Interviewer: What surface does the binder cover on this target, a type III secretion system chaperone from Hydrogenophaga?

Designer: A leucine-rich helical stretch, the strands beside it and nearby loops. Every structure and binding outcome here comes from computation, with nothing measured experimentally.

Interviewer: The target sequence is: MFRFATHDPRRHLVDWLAAMRCAWYPVALDVALNPSQDPGSLLAAQCKVGTETVLLQHDLENRPDHARVVCVLGPLPGPDPLPMLLSLLQGNLLIALRGRGAVLGLEAGADAVCLTDELCLAEGAEAAFRVRLRHLASQAERWRRGLLFPEAWS

The starting minibinder is: SSEKEKEKEELIEIMEENIKIANQIIKELDKSSKNNDDNSEYKKELKEVLKEKLKEFKEILLELKSQ

Predicted starting complex, target first:
Amino acid sequence: MFRFATHDPRRHLVDWLAAMRCAWYPVALDVALNPSQDPGSLLAAQCKVGTETVLLQHDLENRPDHARVVCVLGPLPGPDPLPMLLSLLQGNLLIALRGRGAVLGLEAGADAVCLTDELCLAEGAEAAFRVRLRHLASQAERWRRGLLFPEAWS
Amino acid sequence: SSEKEKEKEELIEIMEENIKIANQIIKELDKSSKNNDDNSEYKKELKEVLKEKLKEFKEILLELKSQ
């Protein structure tokens, strides 16, 4: 009876972030373990993955089966954002050609450049969740170092 | 088949983000044009190219979603 899997994606997210504590810094785990219990259906958490800070969002009401994950790459350049914005278009086309899954974008308010992905929270998806999260952080590090945008970050 | 569906969904997401980015570029070009700088002709040309690319992105997006 109690052996049947329960479909509780919110619980999966919390449990998986807790389980990653030993491999990652406790600060990110402490944020994940103390989610706001009253933001309605929306949960936000923050984790450190290698050198990268990853924001996780779970919308239980509208997108219950996936967590949206975001790495902020940096601010949009103040005086002239056009070269960066054009580089984002080119970067996304390169990502599409190679099938990487993560997406370059602008965070709400268009003040920050970010790298985003959607991670499955289904029963049994923990290994894939970990792999994609590490891949996102690795890609974010490469973009930040200018390996994919050398002109935009110099 | 399942591999193809994932690739389609990823391409949809990329096209949706590129539409947002292209719209932001157009907004930035509109702000610069109001400033009457020396590059106004170049910026008008770029804006028209981006409007054409936006149309292409939206058409590709509709085709992908109809599959």

Round one is E17G, in the binder's first helix. With no reliable starting pose, E17 has no known partners. Would you expect a looser hold?

Designer: Yes, the predicted hold loosens, and the pose stays unresolved. Glycine may destabilize the helix. The start remains the current lead.

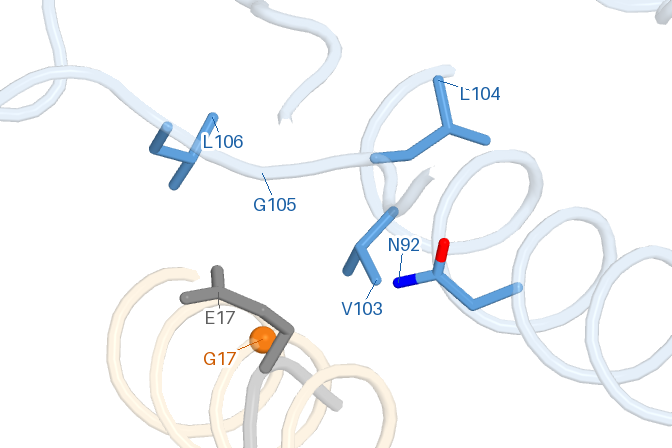
E17G near target V103 and G105, with the old side chain gray, the new one orange and target residues blue. Here and below, any dashes link polar atoms that lie close in one sampled model; the text goes by what most predictions agree on, which may be fewer bonds.

Interviewer: Evaluate N18Q, next door and also without known partners: better, worse or equivalent?

Designer: About equivalent in the prediction, so it is not kept. Q18 rests against target L89 and N92, hydrogen bonding to N92 and the L89 backbone, but with no evident benefit.

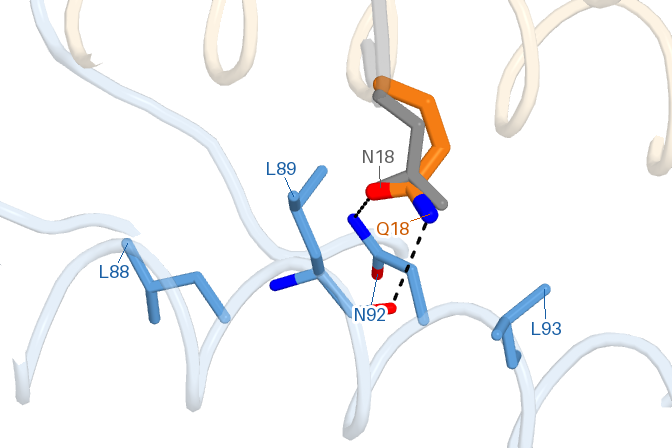
N18Q beside target L89 and N92.

Interviewer: I21E and Q24M come together, farther along that unplaced helix. Tighter or looser than the current lead?

Designer: Looser in the model, again without a dependable pose. Trading a hydrophobic side chain for a charge could be costly, but neither mutation can be blamed alone.

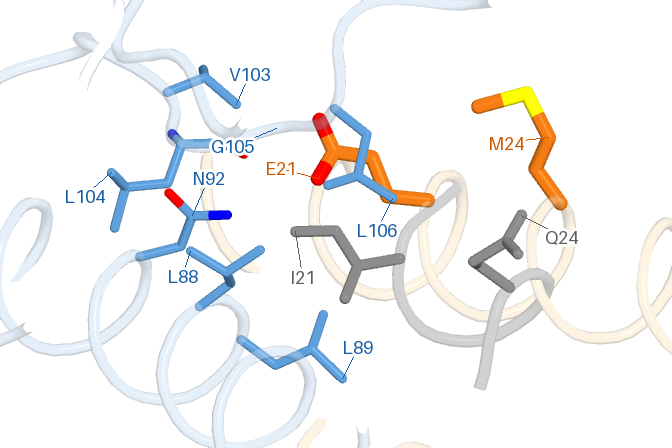
I21E and Q24M near target L88, L89 and L106.

Interviewer: How does E17N with I25W change affinity? Neither original residue has established contacts.

Designer: It probably lowers predicted affinity. No trustworthy pose emerges to explain why, and both are dropped.

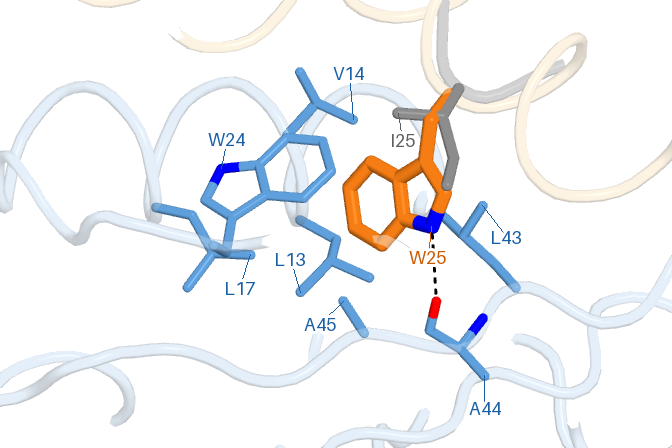
I25W near target L13, L17 and W24, with the old binder laid onto the new pose.

Interviewer: E10R reverses a charge early in the helix, where contacts are still unknown. Should the hold loosen?

Designer: No, the predicted hold tightens greatly, and this becomes the current lead. R10 lies against the target's loop, hydrogen bonding to the backbone of G99, R100 and G101. A long side chain without negative charge seems to suit that loop, despite the target's positive R132 nearby.

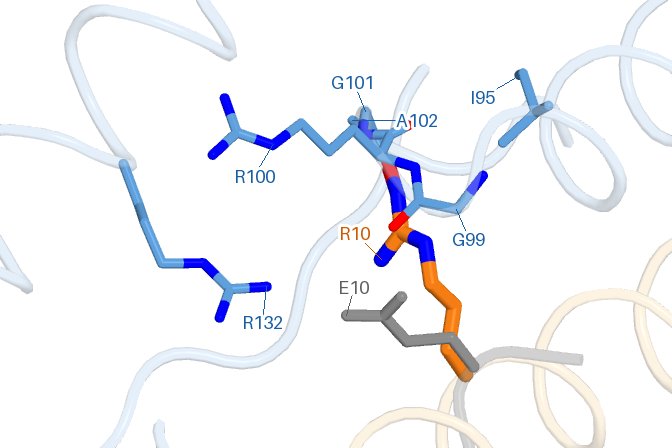
E10R beside target G99, R100, G101 and R132.

Interviewer: In that lead, binder E28 rests on target P81. How do you rate E28R?

Designer: A far worse binder, by prediction. R28 forms a salt bridge with target D111, but binder E13, I14 and I21 lose their packing on target V103, I95 and L88, respectively. The new pairing may come at the price of shifting the helix.

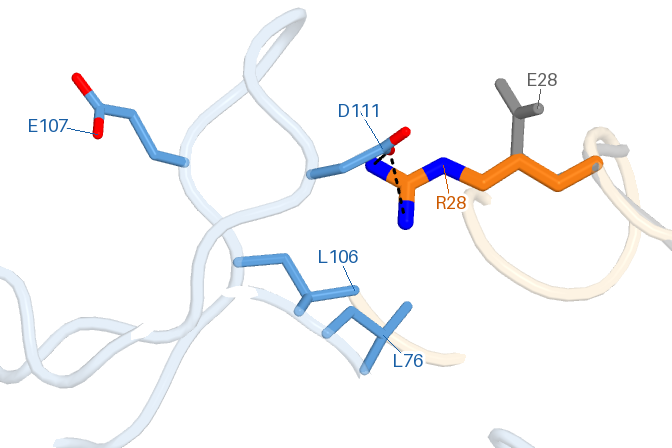
E28R near target D111, with the old binder laid onto the new pose.

Interviewer: Binder E17 now sits against target V103. Is E17W tighter or looser?

Designer: Looser, as computed. Tryptophan spreads over target V103, G105 and L106, yet covering more does not help. This strand may prefer glutamate's slender shape and polar tip.

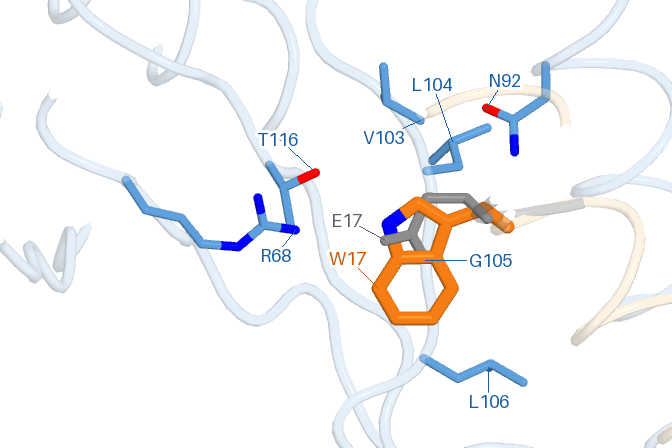
E17W beside target V103, G105 and L106.

Interviewer: Binder N18 touches target L89 and hydrogen bonds to N92. What does N18A do to affinity?

Designer: It probably lowers it sharply, and the model no longer settles on a pose. Since glutamine was tolerated earlier, an amide that reaches N92 is likely what matters.

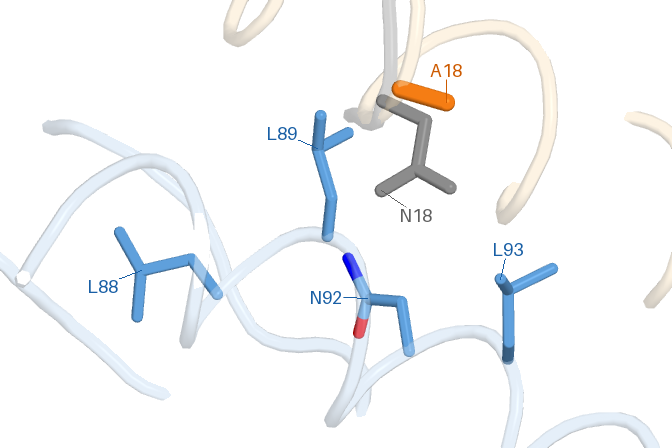
N18A beside target L89 and N92.

Interviewer: Binder E13 touches target V103 and hydrogen bonds to T116, close to the negative E118, while A22 has no stable contact. Would E13D with A22K loosen the hold?

Designer: Yes, greatly in the prediction, and the pose becomes uncertain. Aspartate shortens the reach while keeping the charge, but the new lysine could equally be responsible.

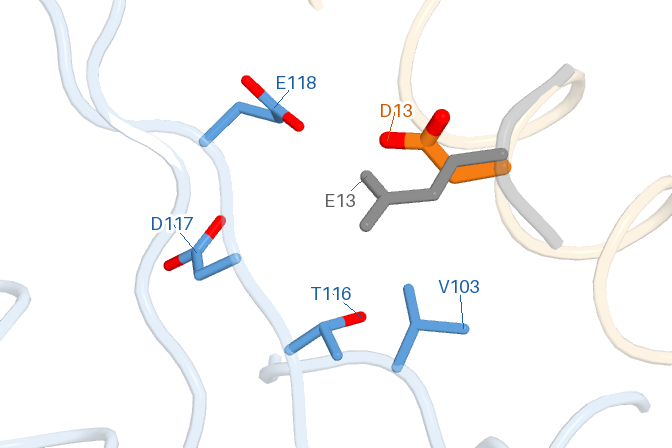
E13D near target V103, T116 and E118, with the variant laid onto the earlier design's pose.

Interviewer: Evaluate E28A, which trims the side chain resting on target P81.

Designer: A far worse predicted binder, with no reliable pose. Arginine and alanine both do badly, suggesting that glutamate itself matters, though its contact with proline hardly explains so large an effect.

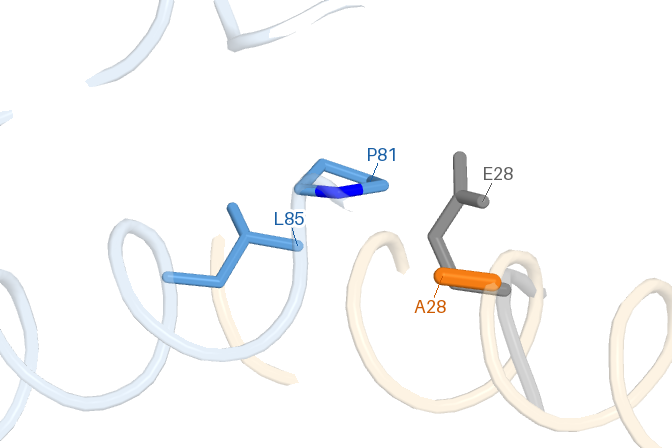
E28A near target P81 and L85.

Interviewer: Binder E9 has no lasting contact with the target. Does E9R bind more tightly or more loosely?

Designer: More tightly in the model, making it the current lead, with R10 retained. R9 forms a salt bridge with target E118 and a hydrogen bond with H66, which presumably outweigh repulsion from R63. Binder R10 also gains packing and a backbone hydrogen bond at target I95, while I14 loses its contact there.

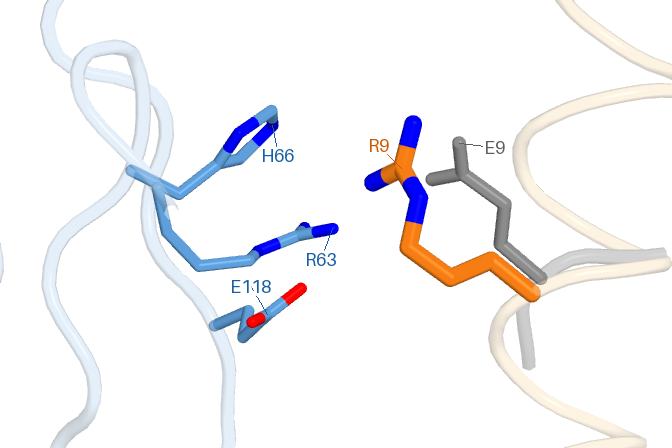
E9R beside target R63, H66 and E118.

Interviewer: In this lead, E17 lies on target V103 and G105 and hydrogen bonds to the L106 backbone. How does E17T change affinity?

Designer: It probably lowers it a great deal, as modelled. Threonine keeps only V103, although binder L11 picks up target A96. It is likely too short to reach L106, and its branching suits helices poorly.

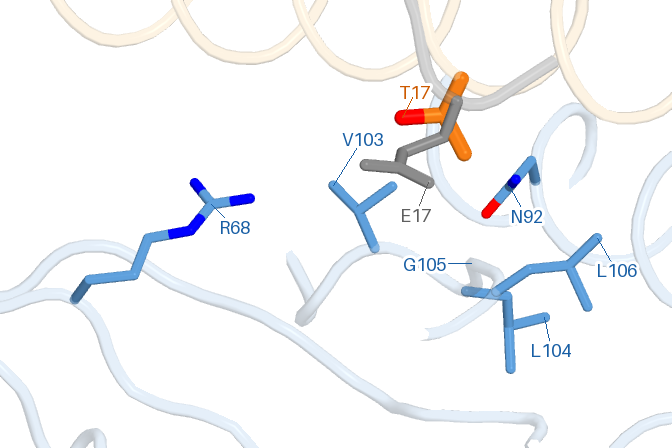
E17T beside target V103, G105 and L106.

Interviewer: Binder I25 nestles among target L82, L85, L86 and L89. Would I25M weaken the hold?

Designer: No, the predicted hold is about unchanged, and isoleucine stays. Methionine loses L89 but keeps the other leucines, so this greasy patch seems to accept some variation in shape.

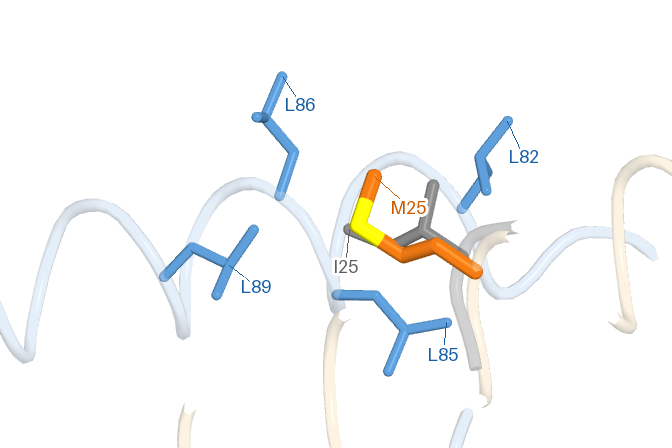
I25M among target L82, L85, L86 and L89.

Interviewer: E13 still touches target V103 and hydrogen bonds to T116. Is E13W better, worse or equivalent?

Designer: Roughly equivalent by prediction, so it is not adopted. The ring lies across target V103, T116, D117 and E118. That packing may only offset the lost hydrogen bond and binder R10's lost packing on target I95.

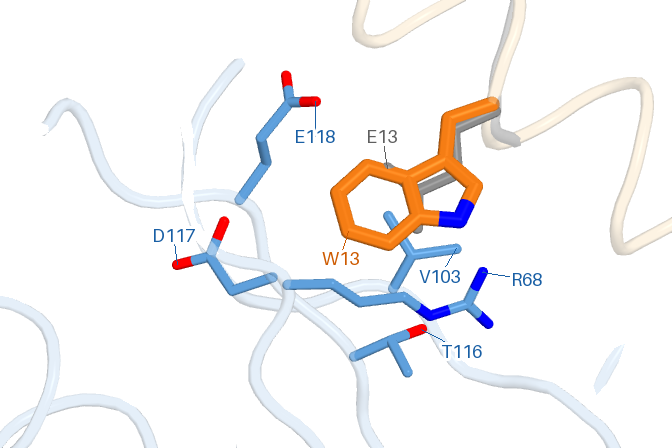
E13W beside target V103, T116, D117 and E118.

Interviewer: Binder R9 pairs with target E118 and hydrogen bonds to H66, near R63. Is R9K tighter or looser than the current lead?

Designer: It is predicted to be looser. Lysine only grazes H66 and E118. Positive charge alone appears insufficient without arginine's longer reach and broad hydrogen-bonding tip.

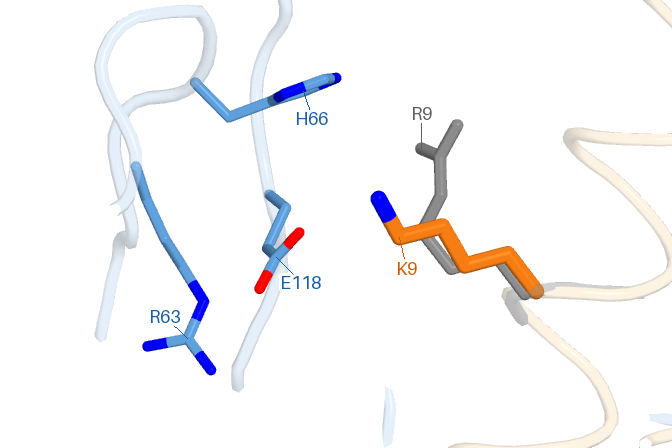
R9K near target R63, H66 and E118.

Interviewer: Binder I21 fits against target L85, L88, L89 and L106. What happens to affinity with I21T?

Designer: A large drop is expected. Threonine keeps the helical leucines but loses L106, and binder R10 no longer rests on target I95. A smaller, polar residue probably underfills this hydrophobic hollow.

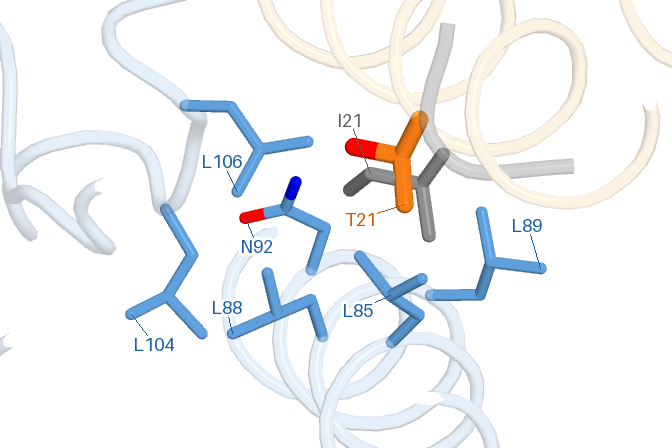
I21T among target L85, L88, L89 and L106.

Interviewer: Binder R10 lies on target I95, G99 and R100, hydrogen bonding to the backbone of I95, R100 and G101. Would you expect R10F to loosen the hold?

Designer: No, the modelled hold tightens, and this is the new lead. The ring covers target I95, A96, G99, R100 and V103, so burying that surface apparently more than replaces the hydrogen bonds. Elsewhere, binder E17 gains a salt bridge with target R68, binder K20 approaches that same positive charge, and binder L46 meets target L86.

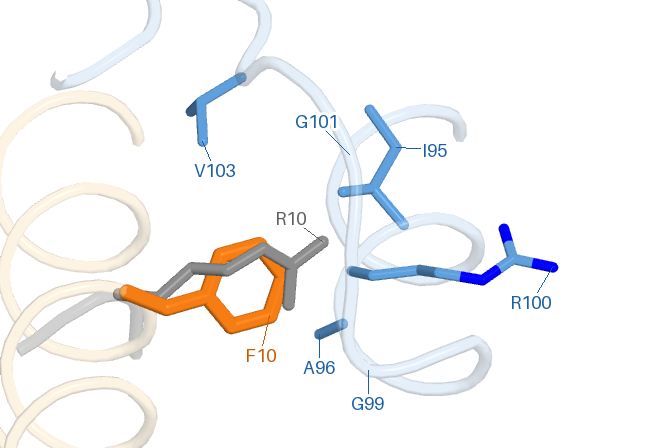
R10F beside target I95, A96, G99, R100 and V103.

Interviewer: Evaluate E13R with L50M. E13 retains its contacts with target V103 and T116, and L50, in the binder's second helix, just brushes target L89.

Designer: A better predicted binder, so both are carried forward. R13 forms a salt bridge with target D117 and lies against E118, though near the positive R132. M50 settles onto L89. Binder F10 gains target G101, while binder L46 loses target L86. Charge matching and fuller packing are both plausible reasons, and this round cannot separate them.

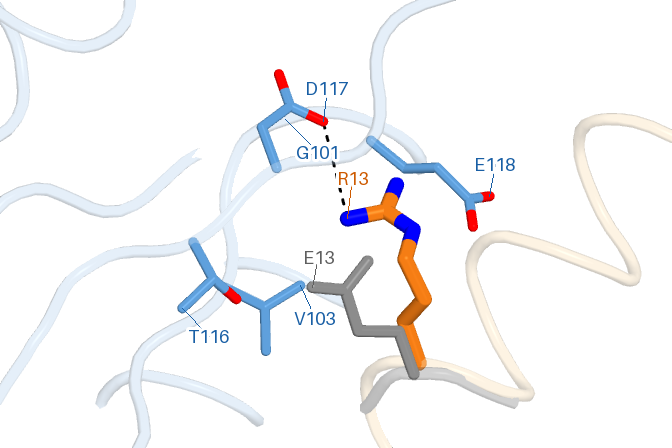
E13R near target D117 and E118.

Interviewer: I25 now touches target L82, L85 and L89. Is I25L tighter or looser?

Designer: Neither; computed affinity roughly matches the current lead, which stays. Leucine contacts target L85 and L86 instead, again suggesting that similarly sized hydrophobic residues are interchangeable here.

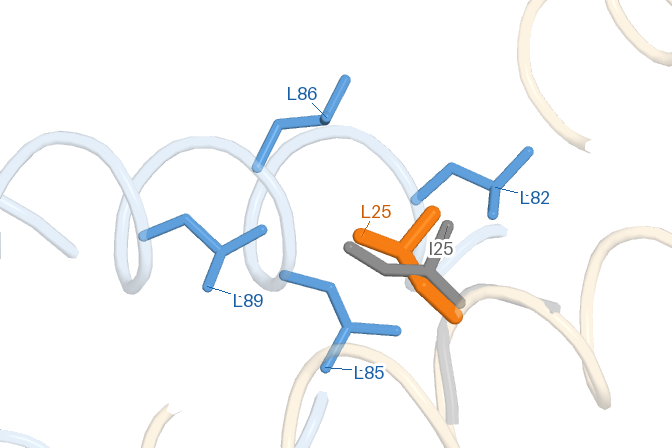
I25L among target L82, L85, L86 and L89.

Interviewer: Which design comes out best overall?

Designer: The one carrying E9R, E10F, E13R and L50M relative to the start. It is predicted to bind far better, with a confidently modelled interface. Its sequence is: SSEKEKEKRFLIRIMEENIKIANQIIKELDKSSKNNDDNSEYKKELKEVMKEKLKEFKEILLELKSQ

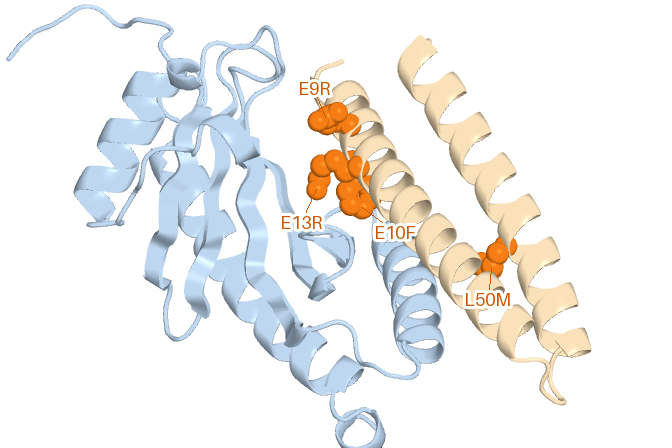
The final complex, with the target pale blue, the binder pale orange and side chains that differ from the start as orange spheres.

Interviewer: So what does this target want from a binder?

Designer: The predictions favor a helix with hydrophobic side chains against the target's leucines. Binder I21 fills the space by target L85, L88, L89 and L106, while position 25 accepts isoleucine, leucine or methionine. From the second helix, L46 meets target L82, and M50 and F57 meet L89. Along the first, I14 covers target A96 and V103, and Q24 covers L85, L106 and A110.

At the target's loop around G99, they favor a large residue at binder position 10, with phenylalanine ahead of arginine. Target E118 suits arginine at position 9, and D117 may suit another at 13, although that gain comes together with M50. They also favor an amide at 18 for target N92, and glutamates at 17 and 28.

The changes to avoid, on these predictions, are lysine at 9, glutamate at 10, glycine, threonine or tryptophan at 17, alanine at 18, threonine at 21, and arginine or alanine at 28. An extra contact or salt bridge seems to pay only when the rest of the helix stays well seated.